Nanobody edits against the GST C-terminal domain-containing protein from Alveolata

The target is a GST C-terminal domain-containing protein from Alveolata; the sequence used may be one domain of it.

Target sequence: MEIDEVLALSDDLARAWSYPLYIGMKPGNLGHAFASDEDKTAKTKEMREKFLAEEMPKFMGFYTKALEKSGGPFFCGQKVTIADLQILPQLRYYSRGVADFVPANTLEPFPVVTAWIARMLEVPQIKAWYASKQ

Starting nanobody, with both chains numbered sequentially as shown: EVQLVESGGGLVQAGGFLRLSCELRGSIFSIYAMAWFRQAPGKEREFVAGMGFGTDYGEFVKGRFTISRDNAKSTVYLQMSSLKPEDTAIYFCARGFLLAEDYIEEFFSYWGRGTQVTVSS

This is the structural model for those sequences.
Amino acid sequence: MEIDEVLALSDDLARAWSYPLYIGMKPGNLGHAFASDEDKTAKTKEMREKFLAEEMPKFMGFYTKALEKSGGPFFCGQKVTIADLQILPQLRYYSRGVADFVPANTLEPFPVVTAWIARMLEVPQIKAWYASKQ
Amino acid sequence: EVQLVESGGGLVQAGGFLRLSCELRGSIFSIYAMAWFRQAPGKEREFVAGMGFGTDYGEFVKGRFTISRDNAKSTVYLQMSSLKPEDTAIYFCARGFLLAEDYIEEFFSYWGRGTQVTVSS
Repeated sequence: MEIDEVLALSDDLARAWSYPLYIGMKPGNLGHAFASDEDKTAKTKEMREKFLAEEMPKFMGFYTKALEKSGGPFFCGQKVTIADLQILPQLRYYSRGVADFVPANTLEPFPVVTAWIARMLEVPQIKAWYASKQ
Repeated sequence: EVQLVESGGGLVQAGGFLRLSCELRGSIFSIYAMAWFRQAPGKEREFVAGMGFGTDYGEFVKGRFTISRDNAKSTVYLQMSSLKPEDTAIYFCARGFLLAEDYIEEFFSYWGRGTQVTVSS
């Protein structure tokens, strides 16, 4: 898969996450107002759980297929490209436990993707960067 | 196609101020981290300011520069004050994914062409 195709896939995932992300955080930006915090929390939960059930497996399937076809350990072959560098923080976000109703183990069912994340974290520049941020 | 268009650079005296603007075209704006980097002649590109879920600043500009965004205009701003000759550089706008803690150059996939800022003594 070409670098631009992989980047477009990453943008599509970000687009799919946008409503579940912002419906509870900035509902007014989406033209929505809640009668109570309880209604807001319930809608946020519904949208994020639906995303995890429907969109996440679909995109992780696309990423798995891209990695399996790449001819190397990274999205576009033997070397790290801008595709890997955009997708790494995108996927680590879902595993950090910072988003309500998104468990820290959300990516556990996707072993090809989690193996790729592990390989990326061992890239010397990336490993050194995260070690410095502790 | 994703495009980043910087503007607002120019010549200014030391102690002065400028506001840089960067419009993101061809992309959803509100879900991405936006950042400013700069490159002085003969030096490596360095982080200036970033805005994702929060804001962060490079050590040398903290307290003098302010990053902000206007989601309705898909635009990020860099308000620069107390400018010094050392701030002379090409200023680049960049887009990355939710990188509130990951403002390294390699994590930004899309870059503008840059806008020149020159601070005279």

Nothing here is measured: the structures and the effects of every edit are computed, and whether any design really binds is unknown.

The first design makes one edit to the starting nanobody, phenylalanine 53 to leucine, in the second binding loop (CDR2). The starting nanobody has no settled modelled pose, so what Phe53 touches cannot be said. Predicted binding is unchanged, and the starting nanobody stays the working design. Leu53 has no dependable pose either. The edit trades an aromatic ring for a smaller greasy side chain, and the model gives no contacts by which to judge the swap.

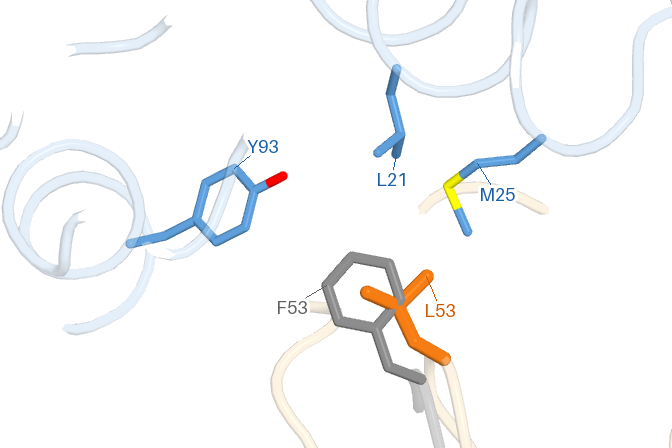
Close-up of phenylalanine 53 to leucine, old side chain gray and new one orange, with the target's Leu21, Met25 and Tyr93 in blue. These views use one predicted model apiece and draw its polar contacts as dashes; the text goes by what most predictions agree on, which may be fewer bonds.

The next design changes isoleucine 31 to asparagine in the first binding loop (CDR1). The old residue's partners are again unknown. The predicted effect is negative, and the edit is dropped. The new pose is also unsettled, so no contact explains the loss. Asparagine is polar where isoleucine is greasy, which would hurt if this position faces a nonpolar surface.

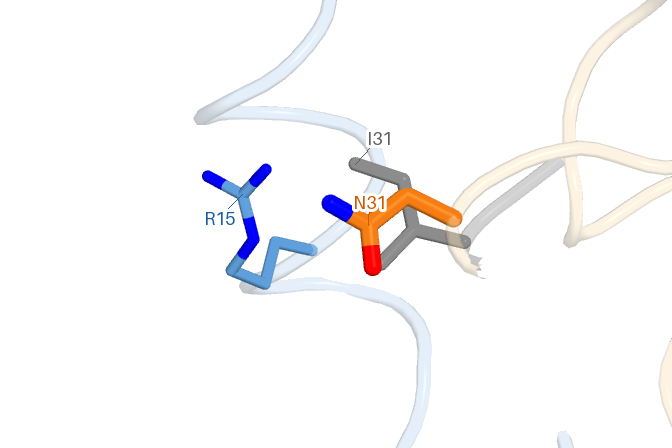
Close-up of isoleucine 31 to asparagine, with the old binder laid onto the new pose and the target's Arg15 drawn.

Two edits come together in the following design: tyrosine 32 to isoleucine in CDR1, and phenylalanine 97 to histidine in the third binding loop (CDR3). Neither old residue has contacts that can be trusted. The calculation disfavors the pair, and the working design does not change. Both edits remove an aromatic ring of the original kind, Tyr32 also losing its hydroxyl, but the model cannot show which of them matters.

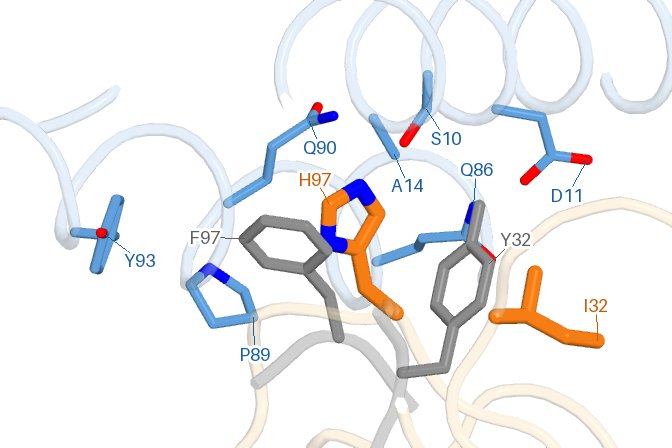
Close-up of phenylalanine 97 to histidine and tyrosine 32 to isoleucine, with the target's Ser10, Asp11, Ala14, Gln86, Pro89, Gln90 and Tyr93 drawn.

Another pair falls on neighbors in CDR3: leucine 99 to glycine and alanine 100 to leucine. The starting pose still gives no reliable contacts for either. Here the modelled interaction gets much stronger, and both edits are carried into the working design. A settled pose now appears. The backbone of Gly99 hydrogen-bonds to the target's Arg96, and Leu100 packs against the target's Pro89. A greasy side chain suits proline, which may be part of the gain, but the two edits are not separated.

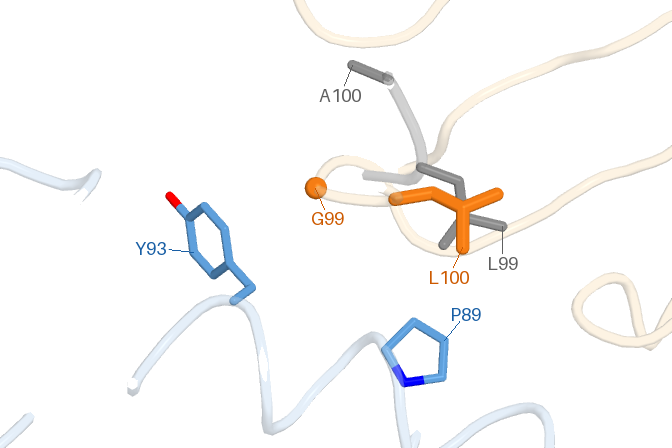
Close-up of leucine 99 to glycine and alanine 100 to leucine, with the old binder laid onto the new pose and the target's Pro89 and Tyr93 drawn.

Position 99 is edited again, glycine 99 to phenylalanine. Gly99 has no side chain to offer and contributes its backbone hydrogen bond to the target's Arg96. Predicted binding is unchanged, so glycine stays. Phe99 keeps the backbone bond and adds packing on the target's Leu21 and Tyr93, but the binder's Phe53 loses its own packing on those same two residues. The new ring seems to replace a contact rather than add one.

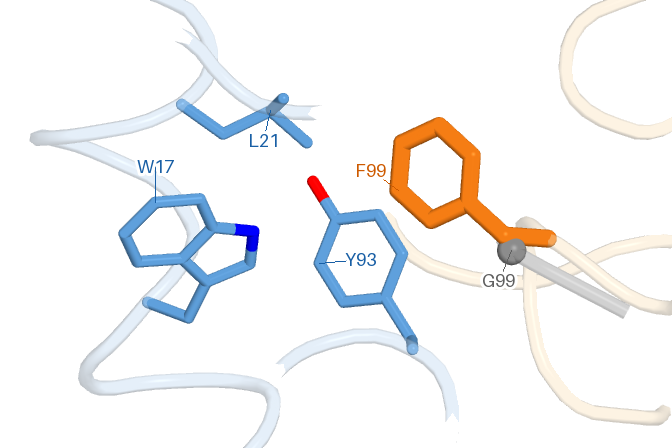
Close-up of glycine 99 to phenylalanine, with the target's Trp17, Leu21 and Tyr93 drawn.

The design after that combines serine 30 to arginine in CDR1 with aspartate 102 to glycine in CDR3. Ser30 packs on the target's Tyr22 and bonds to it through its backbone; Asp102 packs on the target's Lys133 and forms a salt bridge with it. The calculation finds no real difference, and neither edit is kept. Arg30 retains the backbone bond, while Gly102 gives up the charge pairing and makes only slight contact with the target's Trp129 and Lys133. Elsewhere, binder Glu101 gains a hydrogen bond to the target's Tyr130. Such gains may offset the lost salt bridge.

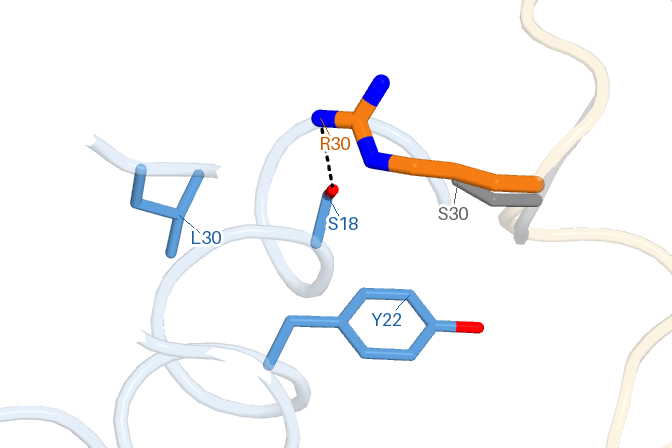
Close-up of serine 30 to arginine, with the target's Ser18, Tyr22 and Leu30 drawn.

Two more CDR3 edits follow, isoleucine 104 to phenylalanine and phenylalanine 107 to isoleucine. Ile104 packs on the target's Trp129, and Phe107 reaches four target residues: Leu85, Pro89, Trp129 and Tyr130. The modelled interaction gets much weaker, and the working design stands. Phe104 packs on both Trp129 and Tyr130, but Ile107 keeps only faint contact with Leu85 and Pro89. The binder's Glu101 also loses its salt bridge with the target's Arg92. The smaller side chain at 107 probably fills the site poorly, though the paired edits leave this open.

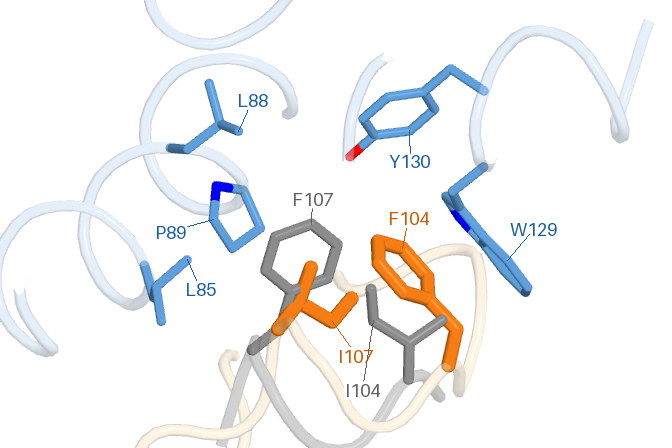
Close-up of phenylalanine 107 to isoleucine and isoleucine 104 to phenylalanine, with the target's Leu85, Leu88, Pro89, Trp129 and Tyr130 drawn.

In CDR1, tyrosine 32 becomes glutamate. Tyr32 hydrogen-bonds to the target's Asp11 and packs on the target's Ala14. The predicted effect is strongly negative, and tyrosine is retained. Glu32 finds no lasting partner on the target. A likely reason is charge: glutamate and the target's Asp11 are both negative and should repel each other.

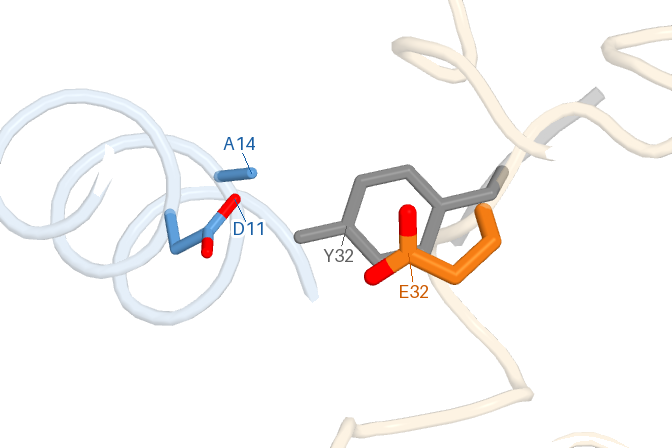
Close-up of tyrosine 32 to glutamate, with the target's Asp11 and Ala14 drawn.

Phenylalanine 107 to isoleucine now appears alone, with Ile104 left in place. The old ring packs on the target's Leu85, Pro89, Trp129 and Tyr130, as before. Predicted binding is greatly reduced, and the edit is rejected. The pose itself becomes unreliable, so no new contacts can be read. This design shows that the change at 107 is damaging by itself, plausibly because isoleucine lacks the aromatic ring.

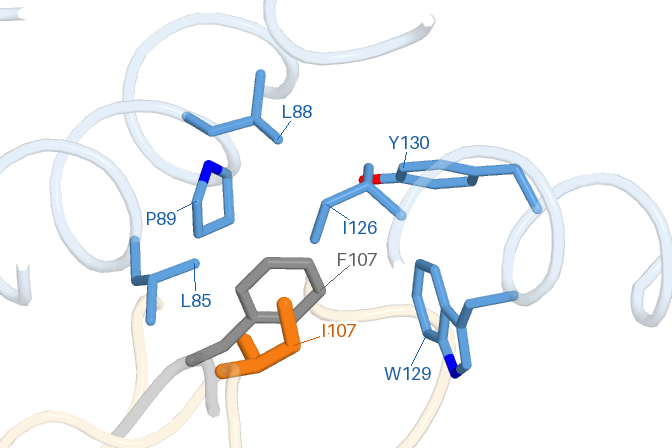
Close-up of phenylalanine 107 to isoleucine, with the target's Leu85, Leu88, Pro89, Ile126, Trp129 and Tyr130 drawn.

Next comes glutamate 101 to tryptophan, also in CDR3. Glu101 forms salt bridges with the target's Arg92 and Arg96 and packs on Arg96. The calculation strongly disfavors the edit, and glutamate remains. Trp101 still packs on both arginines, so contact alone is evidently not enough. What it cannot supply is the negative charge that answers two positive ones. Phe107 also loses its packing on the target's Trp129.

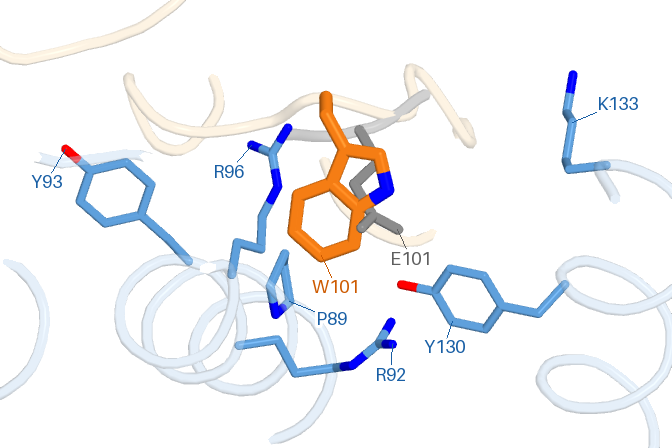
Close-up of glutamate 101 to tryptophan, with the target's Pro89, Arg92, Tyr93, Arg96, Tyr130 and Lys133 drawn.

A further CDR3 pair is glycine 99 to leucine with aspartate 102 to glutamate. Gly99 offers its backbone bond to the target's Arg96, and Asp102 its salt bridge and packing with the target's Lys133. Predicted binding falls sharply, and both edits are discarded. No trustworthy pose remains for either residue. Glutamate keeps the negative charge of aspartate, so loss of charge is not the answer, and the contacts do not say which edit is responsible.

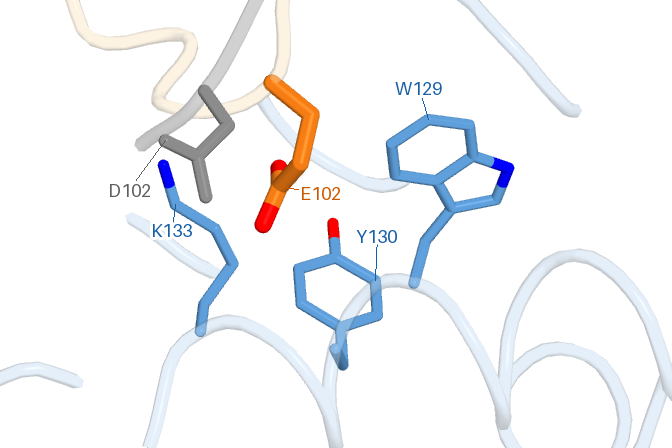
Close-up of aspartate 102 to glutamate, with the target's Trp129, Tyr130 and Lys133 drawn.

Serine 30 to arginine returns, this time beside tyrosine 110 to phenylalanine near the end of CDR3. Ser30 has its backbone bond to and packing on the target's Tyr22; Tyr110 makes only marginal contact with the target's Leu7, Asp11 and Gln86. The modelled interaction becomes far weaker, and the working design is kept. The pose is lost for both residues. Arginine 30 was tolerated in its earlier pairing, which casts some suspicion on the loss of the Tyr110 hydroxyl, but nothing isolates it.

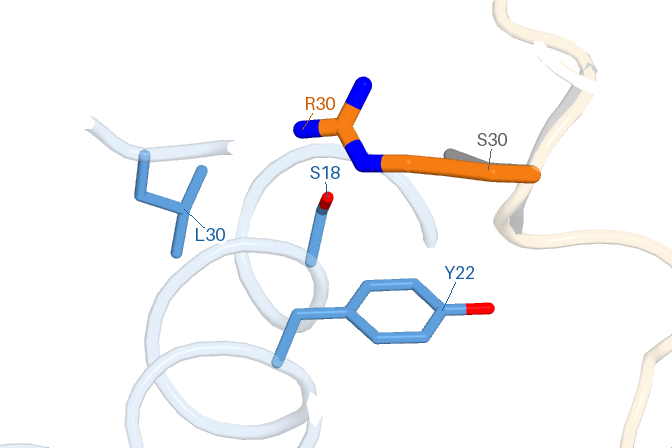
Close-up of serine 30 to arginine, with the target's Ser18, Tyr22 and Leu30 drawn.

Phenylalanine 53 to leucine is now tried on the improved background. Phe53 packs on the target's Leu21 and Tyr93. This time the predicted effect is positive, and Leu53 joins the working design. Oddly, its contacts look thinner, with only light touches on the target's Met25 and Tyr93, so they do not explain the gain.

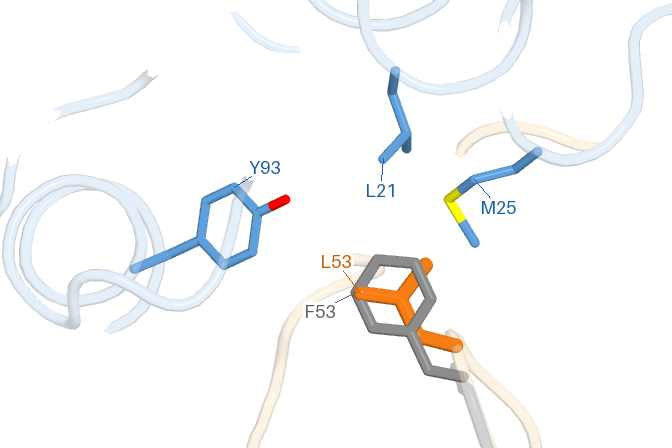
Close-up of phenylalanine 53 to leucine, with the target's Leu21, Met25 and Tyr93 drawn.

Isoleucine 104 to proline and phenylalanine 107 to leucine go in together. Ile104 packs on the target's Trp129, while Phe107 covers the target's Leu85, Pro89, Trp129 and Tyr130. The pair is heavily disfavored by the calculation and goes no further. Pro104 still packs on Trp129, but Leu107 holds on to Pro89 alone. The loss fits the need for an aromatic ring at 107, though proline's share is unknown.

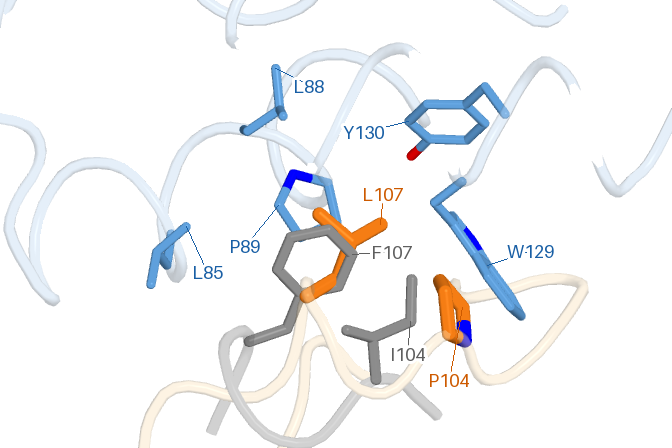
Close-up of phenylalanine 107 to leucine and isoleucine 104 to proline, with the target's Leu85, Leu88, Pro89, Trp129 and Tyr130 drawn.

The next edit is aspartate 102 to glutamine. In the working design, Asp102 packs on the target's Lys133. Predicted binding is improved, and Gln102 is carried forward. Its side chain hydrogen-bonds to the backbone of the target's Trp129 and packs on the target's Tyr130. Glutamine is longer than aspartate and uncharged, which may suit these new partners better.

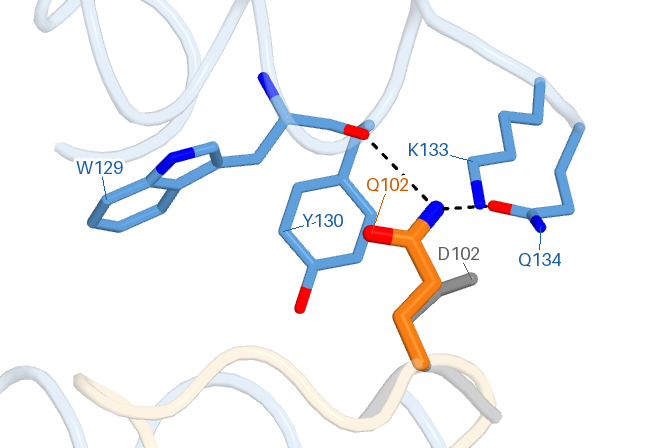
Close-up of aspartate 102 to glutamine, with the target's Trp129, Tyr130, Lys133 and Gln134 drawn.

Phenylalanine 107 to tyrosine adds just a hydroxyl to the ring that packs on the target's Leu85, Pro89, Trp129 and Tyr130. The predicted effect is strongly negative, and phenylalanine stays. No dependable pose survives to show new contacts. The added polar group probably sits badly in a largely greasy setting.

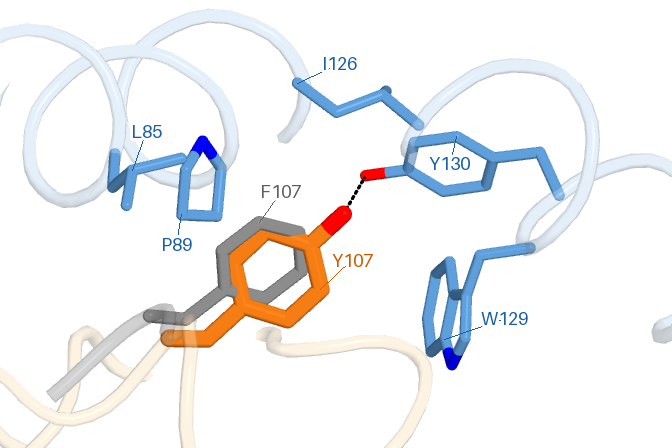
Close-up of phenylalanine 107 to tyrosine, with the target's Leu85, Pro89, Ile126, Trp129 and Tyr130 drawn.

Back in CDR1, serine 30 becomes tyrosine. Ser30 bonds to the target's Tyr22 through its backbone. The computed binding hardly moves, and serine is kept. Tyr30 preserves the backbone bond and adds packing on Tyr22, yet this extra contact brings no predicted benefit, for reasons the contacts do not reveal.

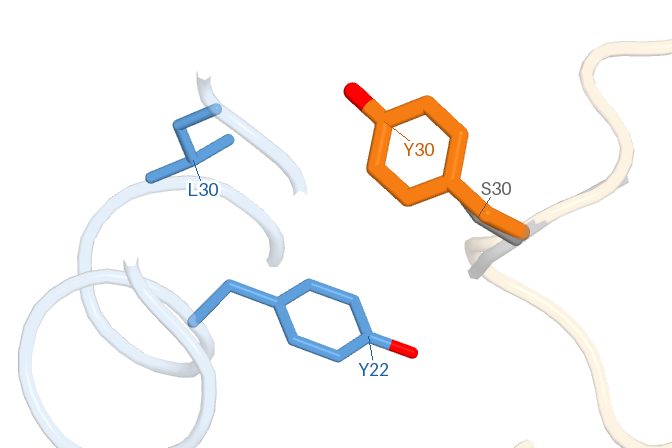
Close-up of serine 30 to tyrosine, with the target's Tyr22 and Leu30 drawn.

Another design joins isoleucine 31 to leucine in CDR1 with glutamine 102 back to aspartate in CDR3. Ile31 packs on the target's Ala14, Arg15 and Ser18; Gln102 bonds to the backbone of the target's Trp129 and packs on its Tyr130. The modelled interaction gets weaker, and neither edit is adopted. Leu31 loses Ala14, and Asp102 returns to packing on Lys133. Losing glutamine's contacts probably contributes, but the share due to Leu31 is not isolated.

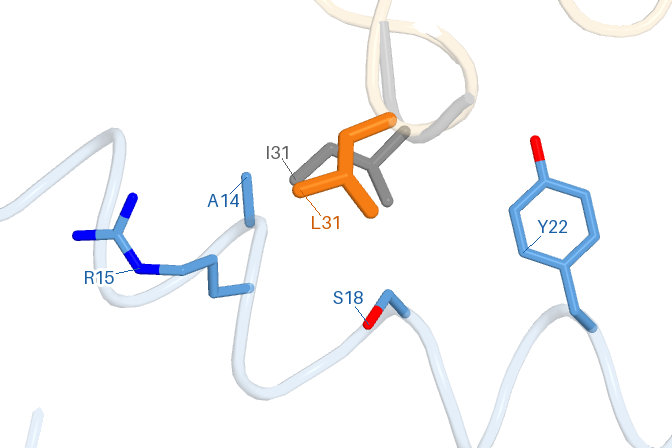
Close-up of isoleucine 31 to leucine, with the target's Ala14, Arg15, Ser18 and Tyr22 drawn.

The best design overall is therefore the one with Leu53, Gly99, Leu100 and Gln102. Its predicted binding is far better than that of the starting nanobody, and its modelled pose is confident.

Final nanobody: EVQLVESGGGLVQAGGFLRLSCELRGSIFSIYAMAWFRQAPGKEREFVAGMGLGTDYGEFVKGRFTISRDNAKSTVYLQMSSLKPEDTAIYFCARGFLGLEQYIEEFFSYWGRGTQVTVSS

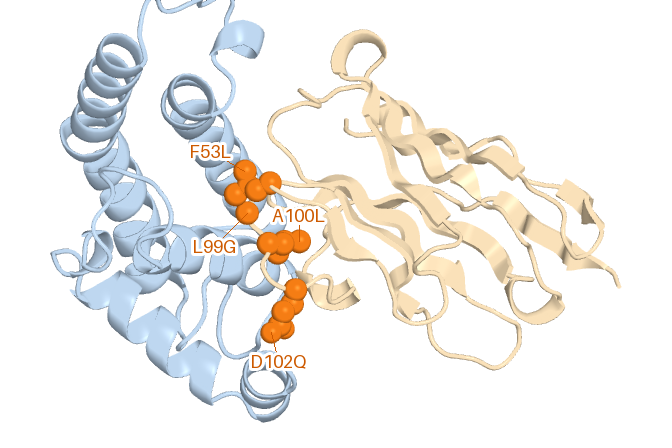
The whole final complex, target pale blue and binder pale orange, with the side chains that differ from the start shown as orange spheres.

What the predictions favor for this target is a CDR3 that brings both grease and charge. Position 107 is the clearest case: it wants phenylalanine against the target's Leu85, Pro89, Trp129 and Tyr130. Isoleucine and tyrosine each fail there alone, and leucine fails in a pair. Position 101 wants a negative side chain facing the target's Arg92 and Arg96; an aromatic one is no substitute. At 102, glutamine is preferred over aspartate, while glycine and glutamate have been seen only alongside other edits.

In CDR1, Tyr32 is best kept for the target's Asp11 and Ala14, and a negative charge there should be avoided. Isoleucine looks suitable at 31, where asparagine does worse and leucine is tested only in a pair. Position 30 works through its backbone, so tyrosine is tolerated, but arginine's results depend on its partner edit.

Some lessons are looser. Leucine at 53 is favored only on the improved background, where it settles against the target's Leu21 and Met25 in the final model. Glycine 99 and leucine 100 help as a pair; phenylalanine is also tolerated at 99. Ile104 and Phe97 pack well in the final model, on the target's Trp129 and around its Pro89 respectively, but neither has been edited alone, so their importance remains an open question.